Q: The target is a putative pterin-4-alpha-carbinolamine dehydratase from Verrucomicrobiota.

Target sequence: MACLAPITNGMIDSMTNTDAVSPSELAGFLETCSGWSQKESEICRTFQFQTFLKAIDFVQAVARVAEEAGHHPDISVHYNKVTLSLMTHSKGCLTTADFEVARRLNELVS

Starting nanobody, numbered sequentially along the chain: EVQLVESGGGLVQAGDSLRLSCTASGRTYGIYAYAWFRQAPGKEREFVSVIRSLVDKTDYADSVRGRFSISADSAKNTVYLQMNSLKPEDTAVYYCAVTTKPLGLKYYTPENYFHWGQGTQVTVSS

Predicted complex (target, then binder):
């Protein structure tokens, strides 16, 4: 994954951002952090609850984690399902901040 | 804020059962866990059981696992602790506690609970 403009020759190598996660870091994260998958330049997970009200309580817990971290997922609610999507928008890519927030979000349901 | 009232304590014989209740009132939304703690004379408050509200997952201290059962009735904002096969070592004041902070796996520590009941005495004679 690249955080910079898509210039393929040489420029990608010289513009590799130390903040951007490597392919091996992403693979390790997806293997160890349950339920998350990659979609383009984002990581996503859908959480399902027994009731709509529990899903809303979860959304409020997500909001508190995101505010504390200074790093916010996209949140989509469909009845009792909540889909969270993370990337580092200021960088245009995934960073370790996305992984740390995702781990904290998994703790809410573990 | 949230208020918690425990009930159901008393004096029983070893081997008996008791059911404790904890009813929450006031601000009851955004509660992420209900827990029972207990404190015997001269001892530190210790974790007994927890029910996590988002996923209805329960856990127990090793000393009570298999004998105690925690459950919730969301319609009544009430949690219960069913205590079976009671032993003299279970004698303590039992406290209900809640957290309004999403804790993940840190639910064993009393310092992570911000609202507490006044406690109910359980005495188990031999």
């Amino acid at each position: 994954m690249a955080c910079l403009a898509p210039i393929t020759n040489g420029m990608i190598d010289s513009m590799t951002n130390t903040d951007a996660v490597s392919p091996s870091e992403l693979a390790g994260f997806l293997e160890t952090c349950s339920g998350w998958s990659q979609k383009e330049s984002e990581i996503c997970r859908t959480f399902q609850f027994q009731t709509f009200l529990k899903a809303i309580d979860f959304v409020q817990a997500v909001a508190r984690v995101a505010e504390e971290a200074g790093h916010h997922p996209d949140i989509s609610v469909h009845y009792n399902k909540v889909t969270l999507s993370l990337m580092t928008h200021s960088k245009g890519c995934l960073t370790t901040a996305d992984f740390e927030v995702a781990r904290r979000l998994n703790e809410l349901v573990s | 804020e949230v208020q918690l009232v425990e009930s159901g304590g008393g004096l029983v014989q070893a081997g008996d059962s008791l059911r404790l209740s904890c009813t929450a009132s006031g601000r009851t939304y955004g509660i992420y866990a209900y827990a029972w703690f207990r404190q015997a004379p001269g001892k530190e408050r210790e974790f007994v059981s927890v029910i996590r509200s988002l996923v209805d997952k329960t856990d127990y201290a090793d000393s009570v696992r298999g004998r105690f059962s925690i459950s919730a009735d969301s319609a009544k904002n009430t949690v219960y602790l069913q205590m079976n096969s009671l032993k003299p070592e279970d004698t303590a004041v039992y406290y209900c506690a809640v957290t309004t902070k999403p804790l993940g796996l840190k639910y064993y520590t009393p310092e992570n609970y911000f609202h507490w009941g006044q406690g109910t005495q359980v005495t188990v004679s031999s």

A: All structures and binding changes here are computed predictions, not measurements.

Q: What do K101D and K106R, both in the nanobody's CDR3, do?

A: They are predicted to improve binding greatly, and this design becomes the running best. K101 only grazed the target's R64, a like charge, whereas D101 forms a salt bridge with it. Position 106 makes no lasting contact either way. The charge reversal is the likely cause, though it isn't tested alone.

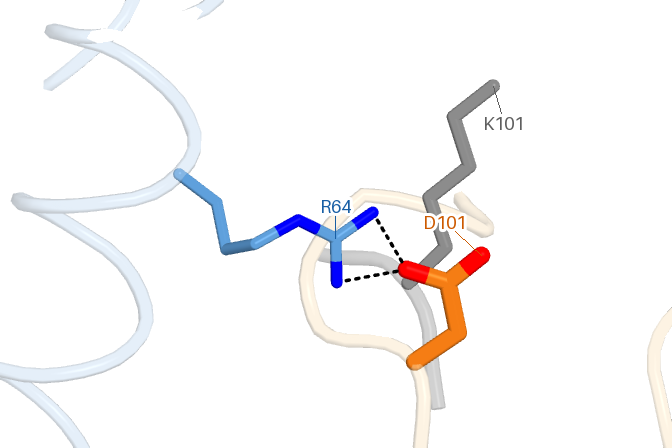
K101D beside target R64, with the old side chain gray, the new one orange and target residues blue. Here and below, any dashes link polar atoms that lie close in one sampled model; only those that persist from model to model count as bonds in the text.

Q: What about adding Y32W in CDR1, V55T in CDR2 and Y108L in CDR3?

A: The modelled interaction gets much weaker. Y32 hydrogen-bonded to the backbone of target D57; tryptophan lies against D57, Q60 and A61 without that bond. Position 55 still touches target V109, and 108 stays off the interface. The nanobody's D56 also loses its salt bridge to target K54.

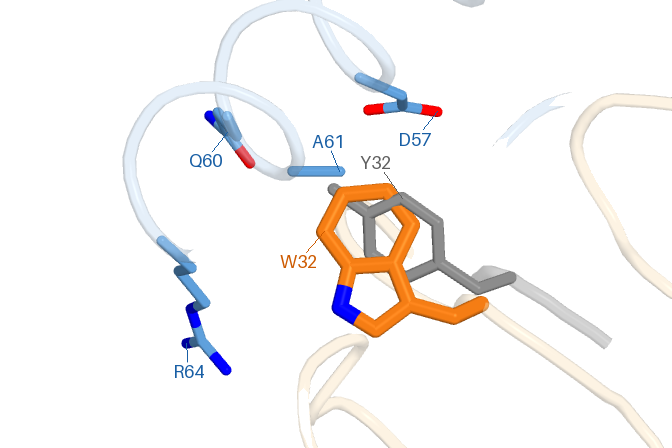
Y32W with target D57, Q60, A61 and R64.

Q: And Y32W alone?

A: It underperforms badly in silico. Tryptophan touches target D57 and A61, but the backbone hydrogen bond is gone. A larger ring apparently cannot substitute for tyrosine's well-placed hydroxyl.

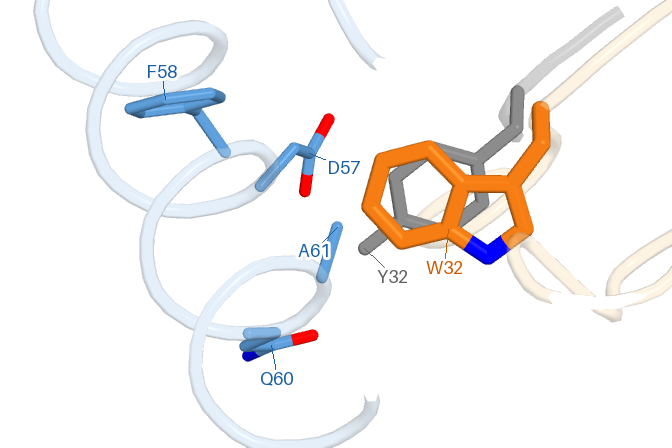
Y32W with target D57, F58, Q60 and A61.

Q: How does V55T fare alone?

A: Predicted binding is essentially unchanged, so the running best stands. Threonine is about valine's size and keeps the contact with target V109, which suggests this spot tolerates some polarity.

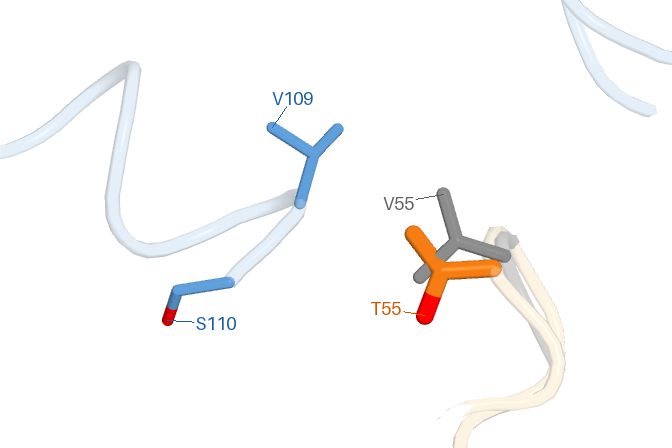
V55T with target V109 and S110.

Q: What does Y32H do?

A: It is predicted to impair binding severely. Histidine touches target A61 but neither contacts nor bonds to D57. Although it can donate a hydrogen bond, it is probably too short to make tyrosine's.

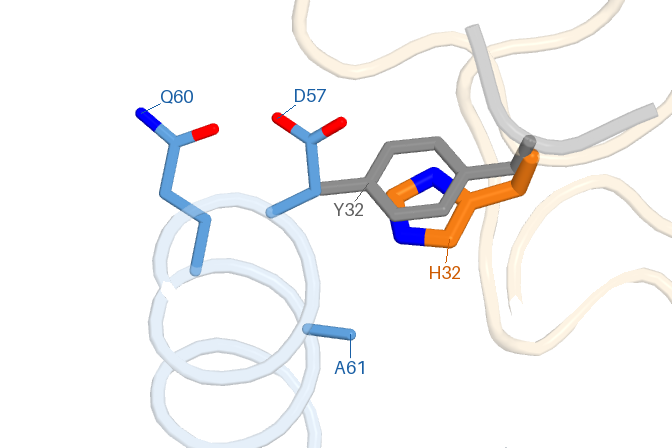
Y32H with target D57, Q60 and A61.

Q: And T109L, in CDR3?

A: The design performs about the same in silico and isn't kept. Neither side chain has a lasting contact with the target, so the extra hydrophobicity has no evident partner.

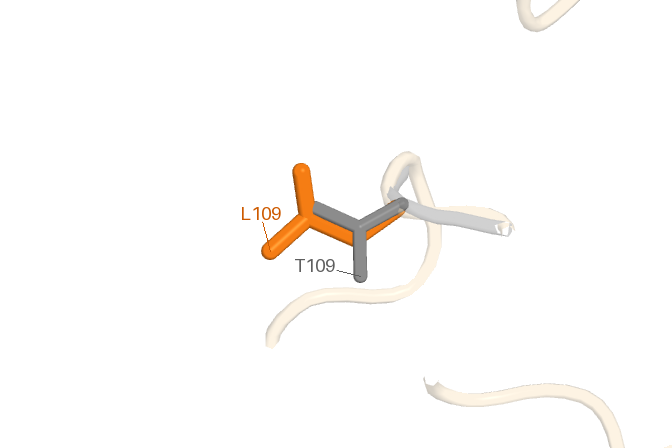
T109L, with no target residue near enough to draw.

Q: What happens when Y32W is paired with Y108L?

A: The modelled interaction weakens sharply. W32 rests on target A61 and loses hold of D57, while nanobody position 108 remains away from the target and offers no apparent compensation.

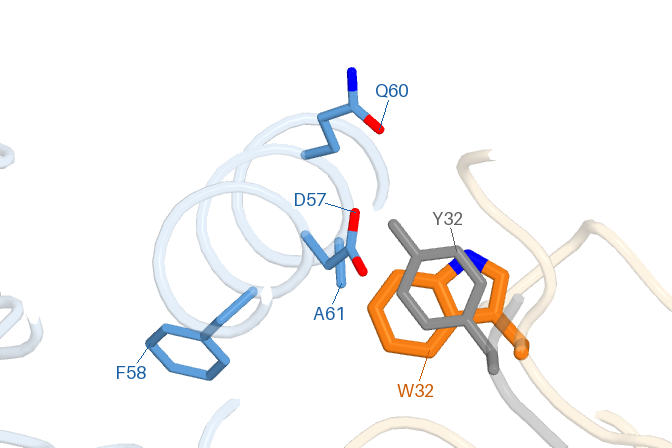
Y32W with target D57, F58, Q60 and A61.

Q: And Y32W with T109L?

A: This pair underperforms by a wide margin in silico. W32 meets target A61 and L108 instead of D57, and the salt bridge from nanobody D56 to target K54 disappears. The new leucine makes no stable contact.

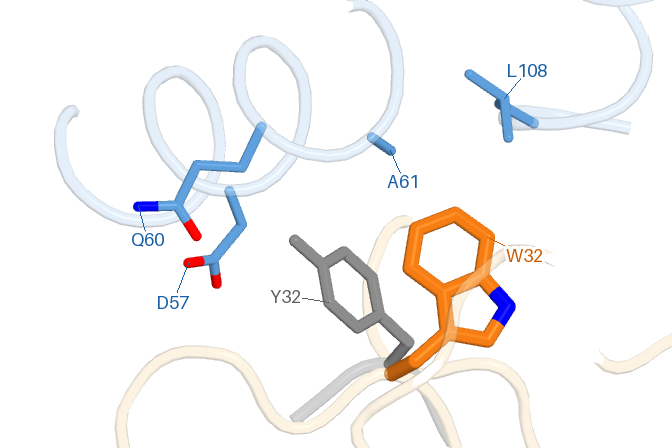
Y32W with target D57, Q60, A61 and L108.

Q: What about Y29S with Y32W, both in CDR1?

A: Predicted binding is much worse. Serine gives up Y29's faint contact with target D57, W32 touches only A61, and the backbone of nanobody G30 loses its hydrogen bond to D57. CDR1 seems to come loose from that aspartate.

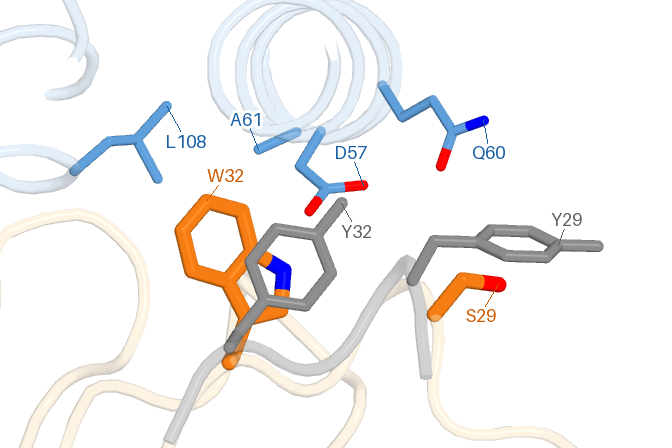
Y32W and Y29S with target D57, Q60, A61 and L108.

Q: How do R52Y and S53D in CDR2 fare with L103F in CDR3?

A: The design underperforms in silico. R52 hydrogen-bonded to the backbone of target E107, L108 and S110, whereas tyrosine just brushes S110. D53 puts a negative charge near target D57. Residue 103 shifts from target R64 and E68 to V65, E107 and L108, and the salt bridges to K54 and R64 vanish. Any of these could contribute.

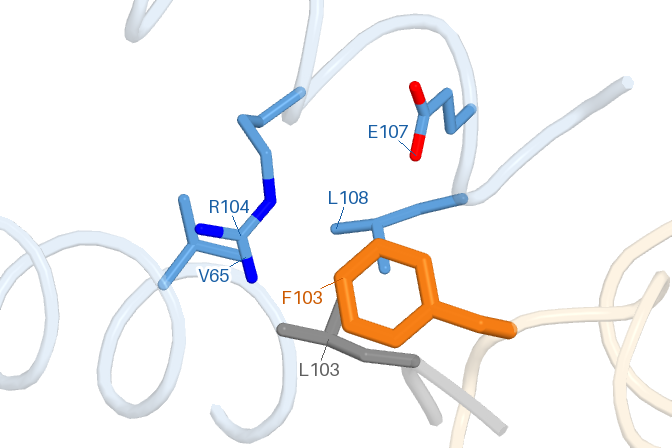
L103F with target V65, R104, E107 and L108, the old binder overlaid on the new pose.

Q: What about Y32W with S53T?

A: The modelled interaction becomes far weaker. Residue 53 keeps its bond to target K54, which uses the nanobody's backbone. W32 again lacks the bond to target D57, and Y32W alone already produces a large drop.

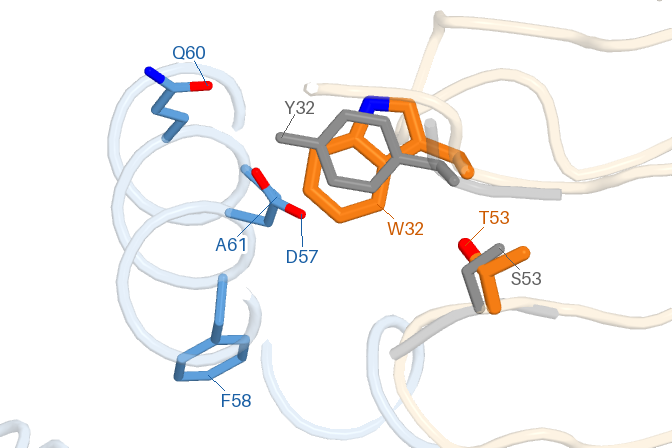
Y32W and S53T with target D57, F58, Q60 and A61.

Q: And Y29S with Y32R?

A: They are predicted to impair binding heavily. Both tyrosines that met target D57 are gone, but the complex is too uncertainly placed to say what their replacements do.

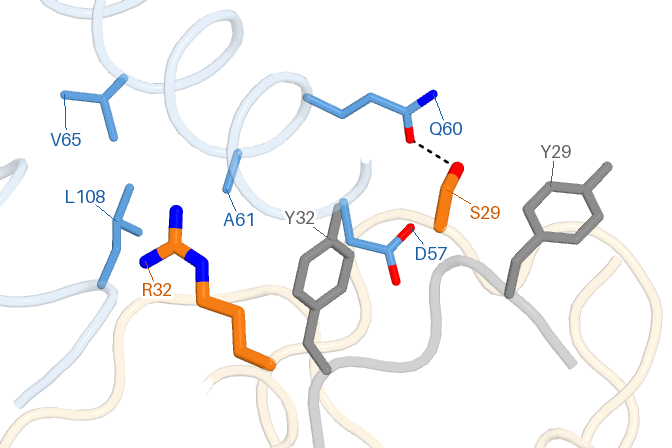
Y32R and Y29S with target D57, Q60, A61, V65 and L108.

Q: What comes of I31R, L54M and D101Y, one in each CDR?

A: The design falls far behind the running best in silico. R31 loses isoleucine's light touch on target D57, while M54 keeps leucine's contacts with D57 and F58 and adds L108. Y101 trades the salt bridge with target R64 for a hydrogen bond to E68. That trade may be costly, but it isn't isolated.

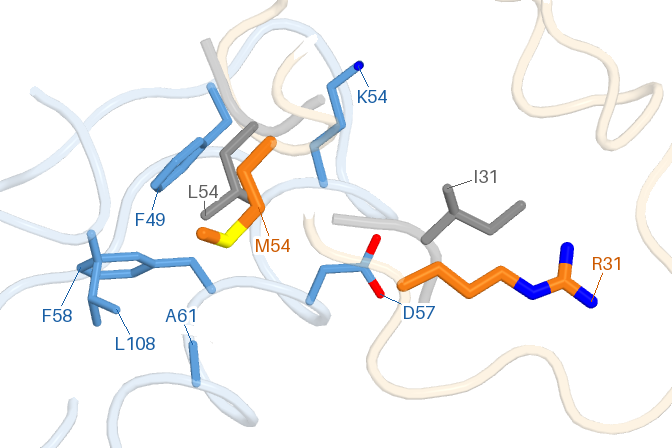
L54M and I31R with target F49, K54, D57, F58, A61 and L108.

Q: What does P102I do in CDR3?

A: It makes the modelled interaction much weaker. Proline lay against target A61 and R64; isoleucine keeps A61 but swaps R64 for L108. Proline's rigid ring may also hold the loop in a shape that suits this helix.

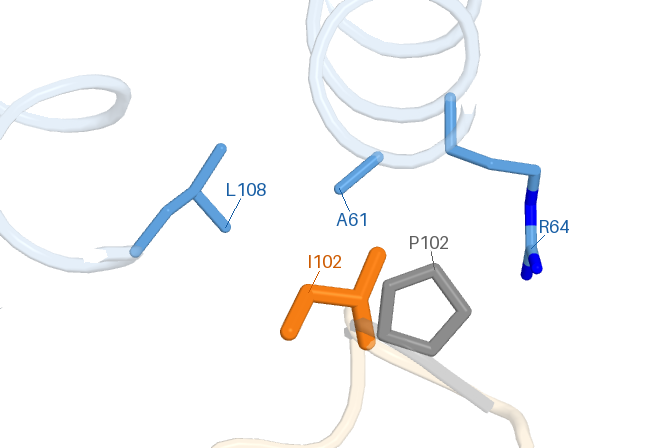
P102I with target A61, R64 and L108.

Q: And R52D?

A: A large loss of binding is predicted, with no reliable placement of the nanobody. Arginine bonded to the backbone at the target's C-terminal end. Short, negative aspartate cannot donate such bonds, which plausibly explains the loss.

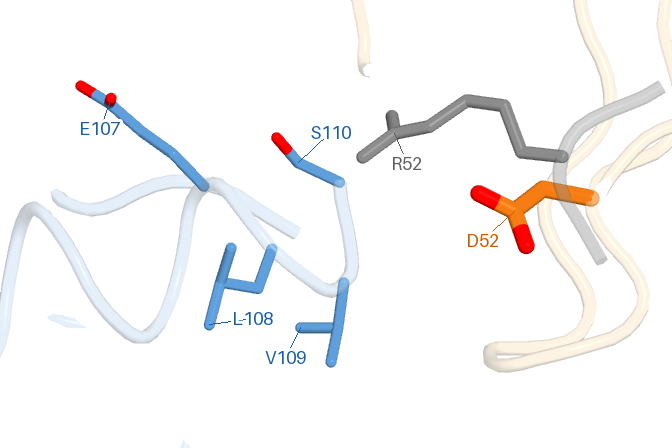
R52D with target E107, L108, V109 and S110.

Q: How about L54F in CDR2?

A: It underperforms markedly in silico. Phenylalanine adds target F49 and A61 to leucine's contacts with D57 and F58, but nanobody S53 loses its backbone bond to target K54. The bulkier ring may push the loop out of position.

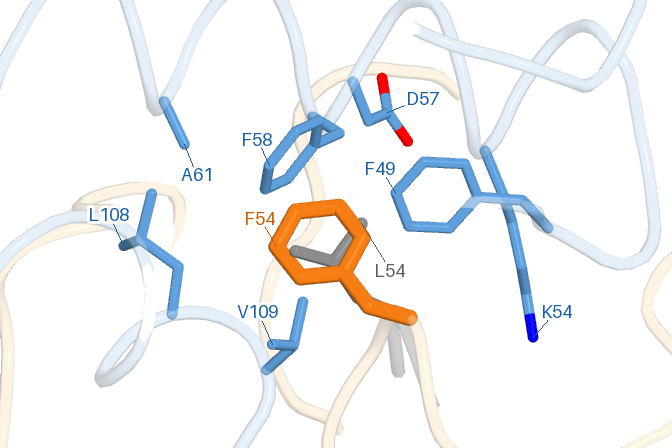
L54F with target F49, K54, D57, F58, A61, L108 and V109.

Q: What about S53T with the CDR3 mutations L105I and Y107S?

A: This design outperforms in silico and becomes the running best. T53 keeps the backbone bond to target K54, I105 lightly touches target L108 as well as E107, and position 107 of the nanobody stays clear. The nanobody's R106 now bonds to the backbone of target E107 in place of R52, while Y32 reaches target A61 and V55 reaches F49. The gain may come from these small shifts, and no one mutation can be credited.

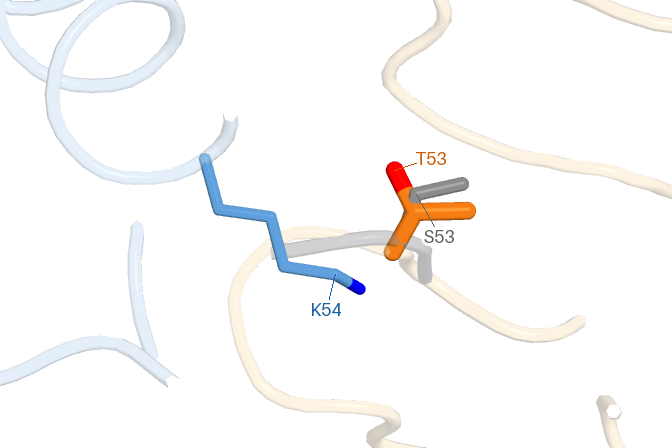
S53T beside target K54.

Q: What does R106H do on that background?

A: The modelled interaction gets stronger, making this the running best. Arginine bonded to both target E107 and S110, whereas histidine keeps only the bond to E107's backbone. The contacts don't explain the gain.

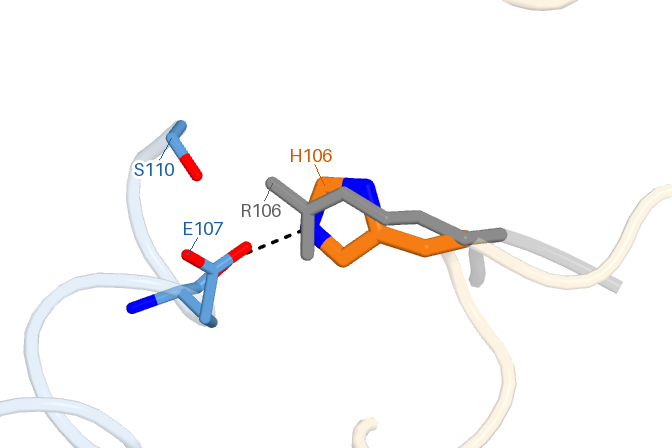
R106H with target E107 and S110.

Q: And G30I, Y32A and L54I?

A: Together they are predicted to impair binding greatly. I30 touches target D57 and Q60 but loses glycine's backbone bond, and A32 no longer holds the target at all. I54 keeps D57 and F58 and adds F49, while nanobody D101 loses its salt bridge to target R64. Losing both CDR1 bonds to D57 probably matters, though the effects can't be separated.

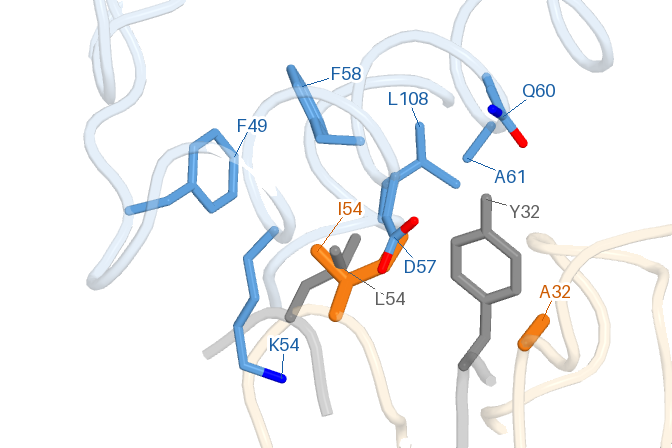
L54I and Y32A with target F49, K54, D57, F58, Q60, A61 and L108.

Q: Which design is best overall?

A: The one carrying S53T, K101D, L105I, R106H and Y107S, with position 106 having passed from lysine through arginine. It far outperforms the start in silico, and its predicted interface is confident.

Its sequence is: EVQLVESGGGLVQAGDSLRLSCTASGRTYGIYAYAWFRQAPGKEREFVSVIRTLVDKTDYADSVRGRFSISADSAKNTVYLQMNSLKPEDTAVYYCAVTTDPLGIHSYTPENYFHWGQGTQVTVSS

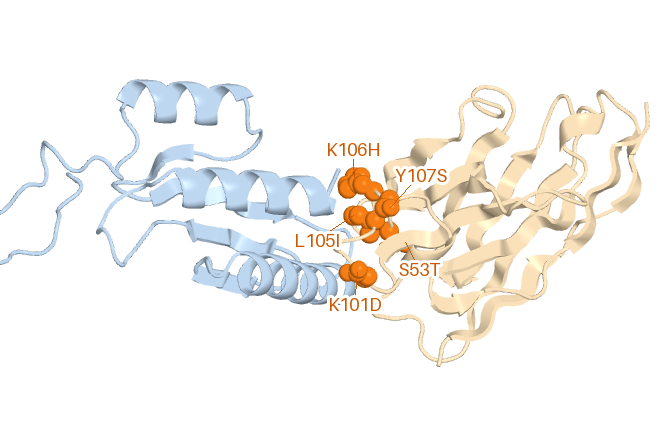
The final complex, with the target pale blue, the nanobody pale orange and side chains that differ from the start as orange spheres.

Q: What does this target want from a binder?

A: Along the target helix from K54 to V65, the predictions favor precise polar contacts. Nanobody G30 and Y32 hydrogen-bond to target D57, and acidic D56 and D101 pair with target K54 and R64. Modest hydrophobic side chains fill in around them: L54 against target D57 and F58, P102 against A61 and R64, and L103 against R64 and V65.

At the target's C-terminal end, they favor hydrogen-bond donors, with nanobody R52 reaching the backbone of S110 and H106 that of E107. Nearby, V55 meets target F49 and V109, and I105 meets target L108.

On the nanobody, the predictions argue against replacing Y32, making position 52 acidic, putting phenylalanine at 54 or swapping P102 for isoleucine. Like charges facing target R64 or D57 also look unfavorable, though that evidence comes from combined mutations. Touching more of the target doesn't reliably improve predicted binding, especially when it costs a hydrogen bond or salt bridge.